A nanobody against a RelE/StbE family toxin

The target is a bacterial RelE/StbE family addiction module toxin, and the binder is a 125-residue nanobody, numbered sequentially along its chain.

Target sequence: MKYRVDMNKEVRKFLHTHPEVSAKFISALEQIAQNPFDNALDIKKLQGQSHKYRLRIGKYRLLYEIIDEQILIYAYKAQSRGDVYK

Starting nanobody: QVQLVESGGGVVQPGRSLRLSCAASGSTSSIDTVGWYRQAPGKQRELVASIFVEDGTTNYADSVKGRFTISRDNSKNTMYLQMNSLKPEDTAVYYCYAFVDRENPRLGKVLRLYWGQGTQVTVSS

A model of the two together, with the target as the first chain:
């Protein structure tokens, strides 16, 4: 069964202000929704937290949770790396 | 709930134009963002164009800038993609999408992603 995709307003605002990566994150979220454990994406499980993951695309990261009881992928944080410019 | 239905796809020669439509139904007053993605065979979905409903801000993929125009009816139930100067690389299934405001009992206010079923666009001589 395909998972649903939700996000909070913070993530939507980030996607709006970062058009260079927004399409890639949306495409990745759809891939995750179809197969949450497809390894074609750069995903790591967050240490010490059940069902929470970090997706990386270039210098950007998207944090999401898999909420199995709702059949849901929930993206809750997006960020560019502030320290990437050394 | 929101349902999205695309129409207007077809087979055209390079250099010609098509206009896609996306009709929205259901709880359409809660739509935050609408737009188009496309998917060619063997590739991932990619953004074509979008409109942020609050302020009308548009966004376009670099590959379509200057050729494609997204617009929305004042009724806010239909949006369009005018595709000019079509190229073979524009061949894909085009999907209408929307982010829609929702309430989640655990998470509070969230945006739900909805997709249409897609309409085929083929650019071929």
């Amino acid at each position: 069964m395909k998972y649903r995709v939700d996000m909070n307003k913070e993530v939507r605002k980030f996607l709006h202000t970062h058009p260079e990566v927004s399409a890639k994150f949306i495409s990745a979220l759809e891939q995750i929704a179809q197969n949450p454990f497809d390894n074609a994406l750069d995903i790591k499980k967050l240490q010490g937290q059940s069902h929470k993951y970090r997706l990386r695309i270039g210098k950007y990261r998207l944090l999401y949770e898999i909420i199995d009881e709702q059949i849901l992928i929930y993206a809750y944080k997006a960020q560019s790396r502030g320290d990437v410019y050394k | 709930q929101v349902q999205l239905v695309e129409s207007g796809g077809g087979v055209v020669q390079p250099g010609r134009s098509l206009r896609l439509s996306c009709a929205a139904s259901g709880s359409t007053s809660s739509i935050d963002t609408v737009g188009w993605y496309r998917q060619a065979p063997g590739k991932q979905r990619e953004l074509v164009a979008s409109i942020f409903v609050e302020d009308g801000t548009t966004n376009y993929a670099d590959s379509v800038k200057g050729r494609f125009t997204i617009s929305r009816d004042n009724s806010k139930n239909t949006m369009y993609l005018q595709m000019n100067s079509l190229k073979p690389e524009d061949t894909a299934v085009y999907y209408c999408y929307a982010f829609v405001d929702r309430e989640n009992p655990r998470l509070g206010k969230v945006l739900r992603l909805y997709w249409g079923q897609g309409t085929q666009v083929t650019v071929s001589s």

The site on the target includes a strand running from R4 to M7, neighboring strands bearing E65, I67, L72 and Y74, and helices bearing K9, R12, H16, I26 and E30. All structures and outcomes here are computed predictions, untested in the laboratory. Each trial makes replacements in the best nanobody so far, called the template, and is compared with it.

Trial 1. D101L+L107F alters CDR3, where D101 forms a salt bridge with target K9 and L107 packs against target I67 and Y74. The model says the interface is about as strong as before, so the template stays. L101 only grazes target K9, while F107 keeps leucine's contacts and adds target E65. Either both replacements are tolerated or their effects cancel.

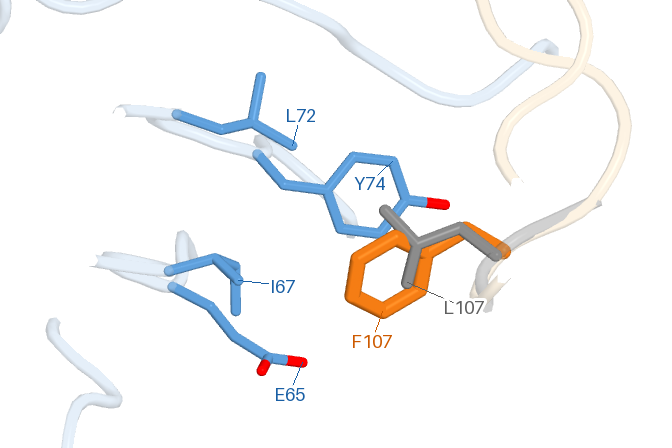
L107F beside target E65, I67, L72 and Y74, with the old side chain gray, the new one orange and the target's residues blue. These views use one predicted model apiece and draw its polar contacts as dashes; a bond that most other predictions lack is treated as absent in the text.

Trial 2. R106K+R112D changes two CDR3 arginines: R106 pairs with target E65, and R112 pairs with target D6 while lying near the positive target R4. The substitutions reduce predicted affinity and are dropped. K106 keeps its salt bridge. D112 pairs with target R4 but now crowds the negative D6, an exchange that may be unfavorable.

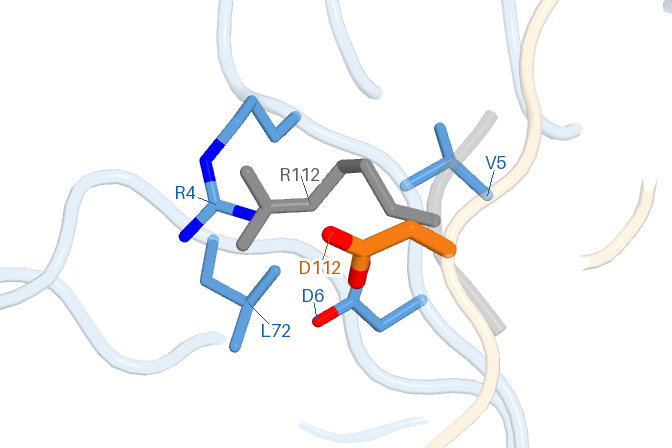
R112D beside target R4, V5, D6 and L72.

Trial 3. In L107N+V110L, the outgoing leucine rests on target I67 and Y74, and the valine on target D6 and Y74. There is reason to expect much weaker binding, and the template stands. L110 keeps valine's partners, but N107 loses target I67. A polar amide probably suits this greasy patch poorly, though the bulkier L110 could contribute.

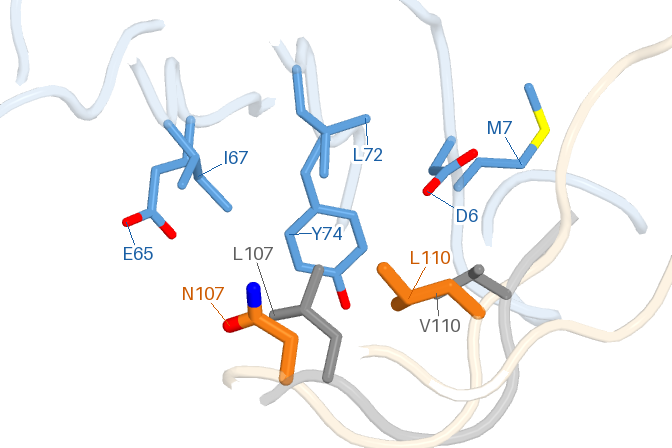
L107N and V110L beside target D6, E65, I67 and Y74.

Trial 4. F99Q+N104Y replaces a CDR3 phenylalanine lying against target M7 and I26 and an asparagine hydrogen-bonded to target Q70. The variant is predicted to engage the target less strongly than the template and is set aside. Q99 makes little contact, while Y104 switches to target D6 and L72. Either a polar group near methionine or the displaced hydrogen bond could be responsible.

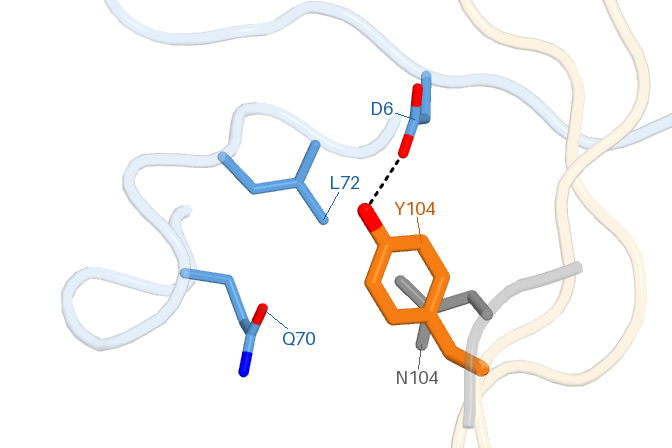
N104Y beside target D6, Q70 and L72.

Trial 5. F99Y+L111P changes the same phenylalanine along with CDR3's L111, which packs against target M7 and R12 and shares a backbone hydrogen bond with M7. Should these replacements be made, recognition is expected to deteriorate sharply, so neither is kept. The model cannot place this variant reliably, leaving no contacts to interpret. Proline, which restricts the backbone, is one suspect.

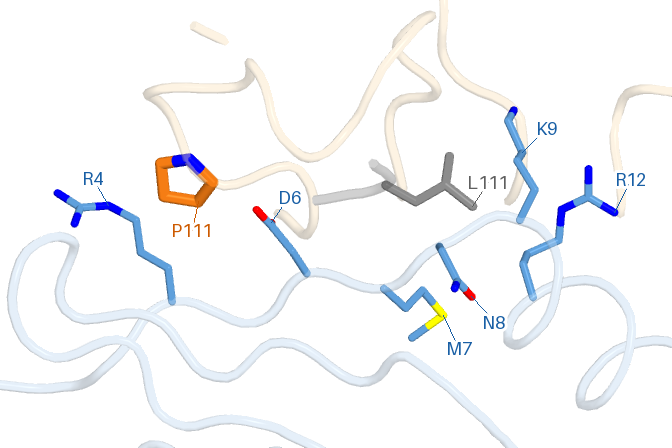
L111P, with the variant laid onto the template's pose, beside target M7, N8, K9 and R12.

Trial 6. L107E+L111R puts charges in place of the leucines touching target I67 and Y74, and target M7 and R12. The model says the interface weakens greatly, and the template stays. E107 loses target I67 and sits near the negative E65. R111 keeps the backbone bond but lies against the positive target K9, which loses its bridge to binder D101. Like-charge repulsion is plausible at both positions.

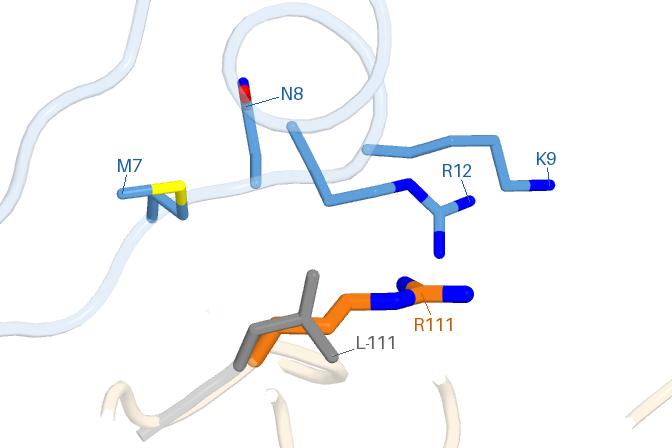
L111R beside target M7, N8, K9 and R12.

Trial 7. R106H+L107I replaces the arginine paired with target E65 and the leucine on target I67 and Y74. The substitutions are roughly neutral for predicted affinity and are not adopted. H106 gives up the salt bridge, suggesting that it is dispensable, while the similarly hydrophobic I107 keeps both of leucine's partners.

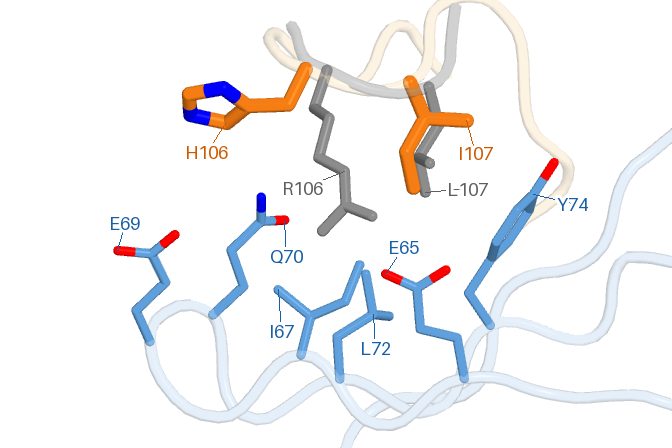
R106H and L107I beside target E65, I67, Q70 and Y74.

Trial 8. N104D+L113R affects the hydrogen bond to target Q70 and a CDR3 leucine that meets target V5 through both backbone and side chain. There is reason to expect weaker binding, so the template stands. D104 has no stable partner. R113 holds V5 and pairs with target E30, but binder W115 loses its bond to E30 and binder F99 leaves target I26. The new bridge may not repay these losses.

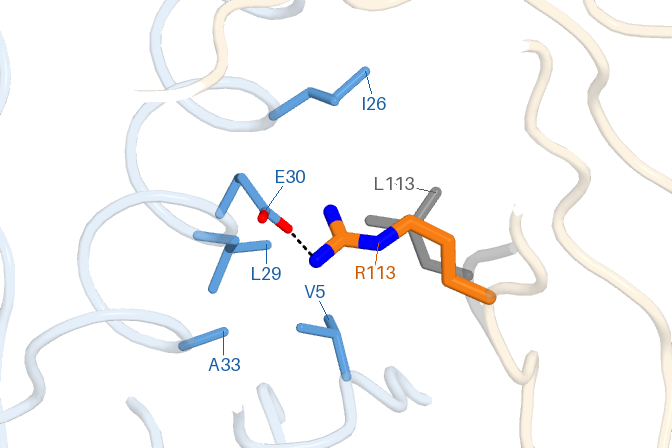
L113R beside target V5, I26 and E30.

Trial 9. D101N+L111P replaces the aspartate paired with target K9 and the leucine against target M7 and R12. The variant is predicted to engage far less strongly and is discarded. N101 makes no lasting contact. P111 retains a backbone bond to target M7, but its side chain packs only on R12. Since trial 1 tolerates losing the K9 bridge, proline is the likelier cause.

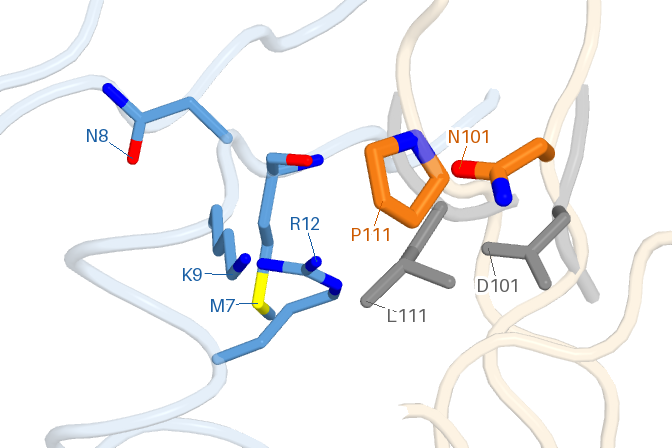
D101N and L111P beside target M7, N8, K9 and R12.

Trial 10. T57G+V110A trims a CDR2 threonine touching target H16 and the valine on target D6 and Y74. With these replacements, recognition is expected to continue much as before, and the template stays. G57 leaves H16, A110 keeps only D6, and binder R106 gains a bridge to target E69. Neither trimmed side chain appears essential.

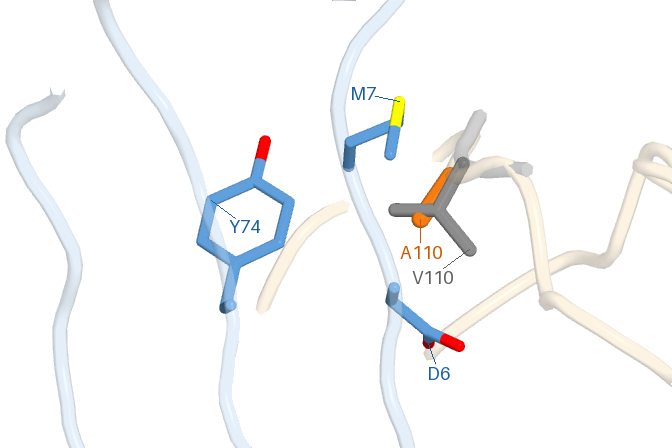
V110A beside target D6, M7 and Y74.

Trial 11. F52L+L111Y changes a CDR2 phenylalanine on target R12 and H16 together with the leucine on target M7 and R12. The model says the interface strengthens, and this variant becomes the template. L52 keeps the same partners, while Y111 keeps the backbone bond and spreads across target M7, N8, K9 and R12. Binder Y37 and S50 gain hydrogen bonds to target S22 and H16, although binder D101 loses its bridge. The broad ring and a resettled CDR2 may both help.

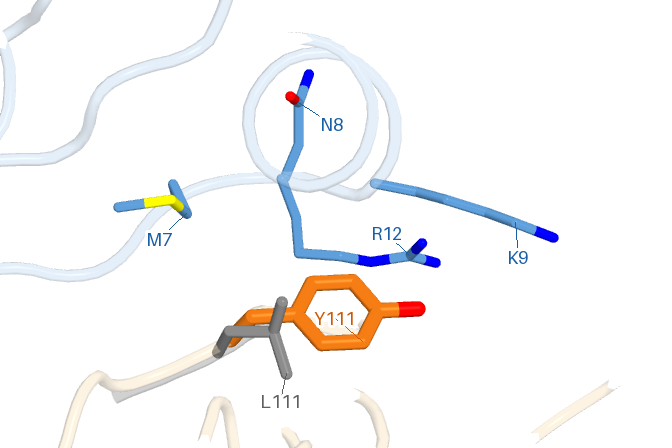
L111Y beside target M7, N8, K9 and R12.

Trial 12. T57S+F99A replaces a threonine that now only brushes target H16 and a phenylalanine now against target M7, R12 and L15. The substitutions enhance predicted affinity, and both enter the template. S57 hydrogen-bonds to target H16. A99 hardly reaches the target, but binder L113 gains contact with target M7. The new bond, or room freed by removing the ring, may explain the gain.

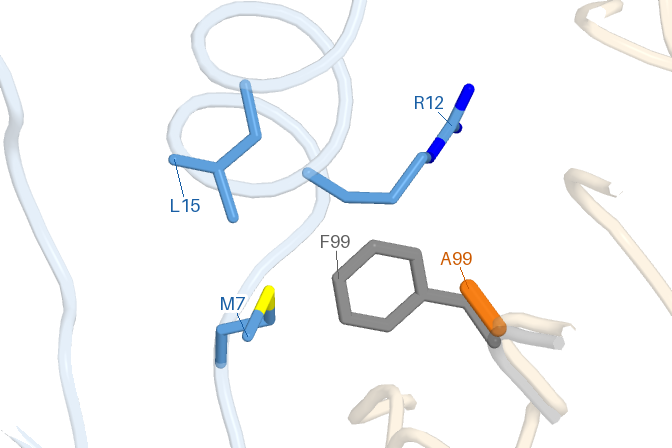
F99A beside target M7, R12 and L15.

Trial 13. E54Y+N59L alters CDR2, where E54 bridges to target K9 and R12, and N59 touches target P19 and hydrogen-bonds to the backbone of target H16. There is reason to expect far weaker binding, so the template stands. Y54 finds no steady partner, and L59 packs on target H16, T17 and P19 without the hydrogen bond. Added packing apparently cannot replace these polar interactions.

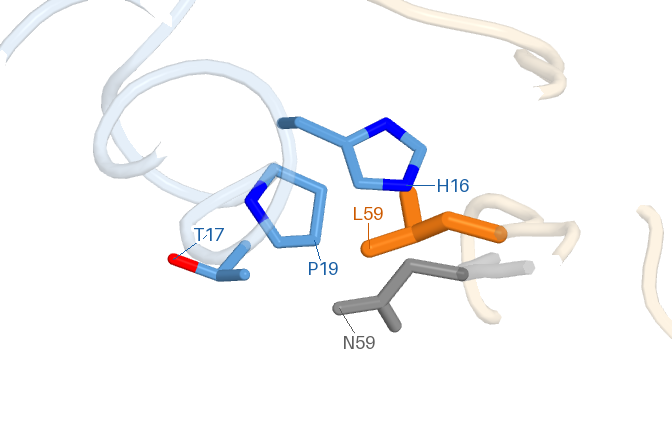
N59L beside target H16, T17 and P19.

Trial 14. L52F+Y111L reverses trial 11, replacing the leucine on target R12 and H16 and the tyrosine spanning target M7, N8, K9 and R12. The variant is predicted to engage much less strongly and is dropped. F52 keeps the same partners, but L111 loses target N8 and K9, and binder Y37 loses target S22. Some starting contacts return, evidently without compensating. This supports the L52 and Y111 pair without separating their contributions.

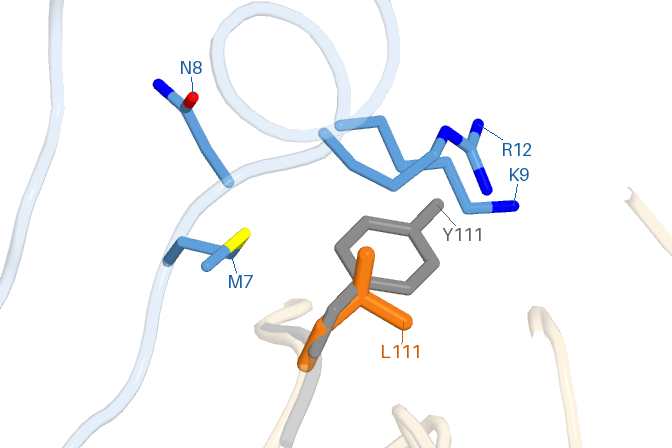
Y111L beside target M7, N8, K9 and R12.

Trial 15. Y111A+R112F removes that tyrosine along with the arginine paired with target D6 and lying against target R4. Should both be replaced, recognition is expected to deteriorate, so the template stays. A111 keeps the backbone bond but packs only on target R12, and F112 touches R4 without the D6 bridge. Either loss could account for the decline.

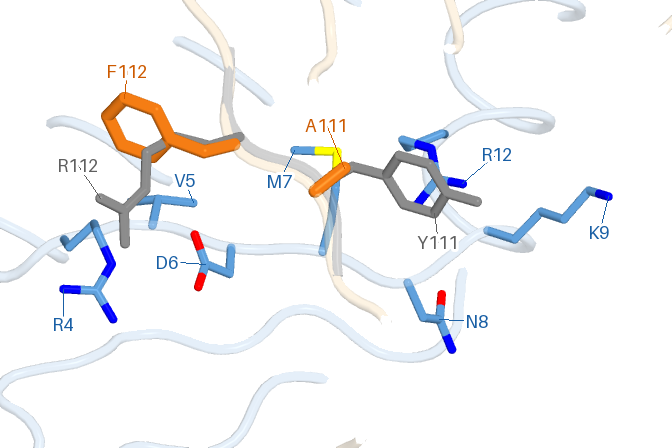
Y111A and R112F beside target R4, D6, M7, K9 and R12.

Trial 16. L107I+Y111F changes the leucine on target I67 and Y74 and the tyrosine along target M7, N8, K9 and R12. The model says the interface holds about level, and the template is retained. Both new residues keep all these contacts, suggesting that position 111 has little need of the hydroxyl.

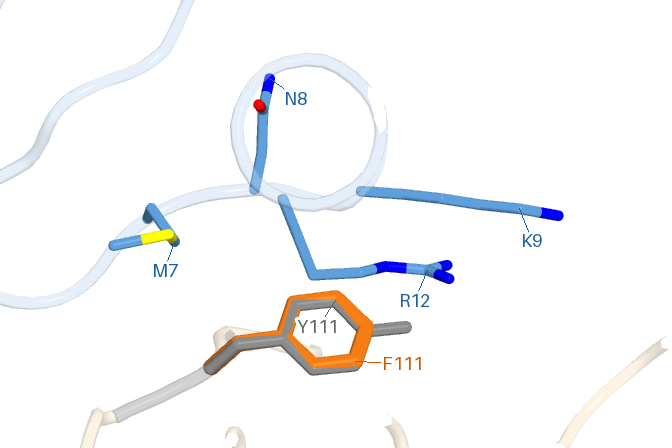
Y111F beside target M7, N8, K9 and R12.

The best design is the template from trial 12, carrying F52L+T57S+F99A+L111Y. It is predicted to bind far better than the starting nanobody, with a confidently modelled interface.

Final nanobody: QVQLVESGGGVVQPGRSLRLSCAASGSTSSIDTVGWYRQAPGKQRELVASILVEDGSTNYADSVKGRFTISRDNSKNTMYLQMNSLKPEDTAVYYCYAAVDRENPRLGKVYRLYWGQGTQVTVSS

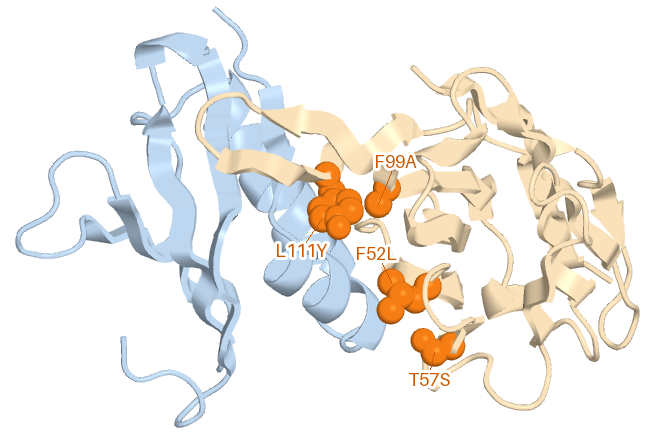
The whole final complex, with the target pale blue, the binder pale orange and side chains that differ from the start as orange spheres.

Because replacements come in pairs, preferences at single positions remain inferences. In CDR3, the predictions favor an aromatic ring at 111, lying along target M7 to R12 with its backbone bonded to M7. They also favor a hydrophobic residue at 107 over target I67 and Y74, arginine at 112 facing target D6, and keeping N104 and L113. Alanine suffices at 99, while binder positions 101, 106 and 110 tolerate some change.

In CDR2, the predictions favor leucine at 52 alongside that ring, glutamate at 54 facing target K9 and R12, and small polar residues at 57 and 59 bonded to target H16. They argue against proline or arginine at 111, polar or acidic residues at 107, aspartate at 112, and trading CDR2's polar contacts for hydrophobic bulk.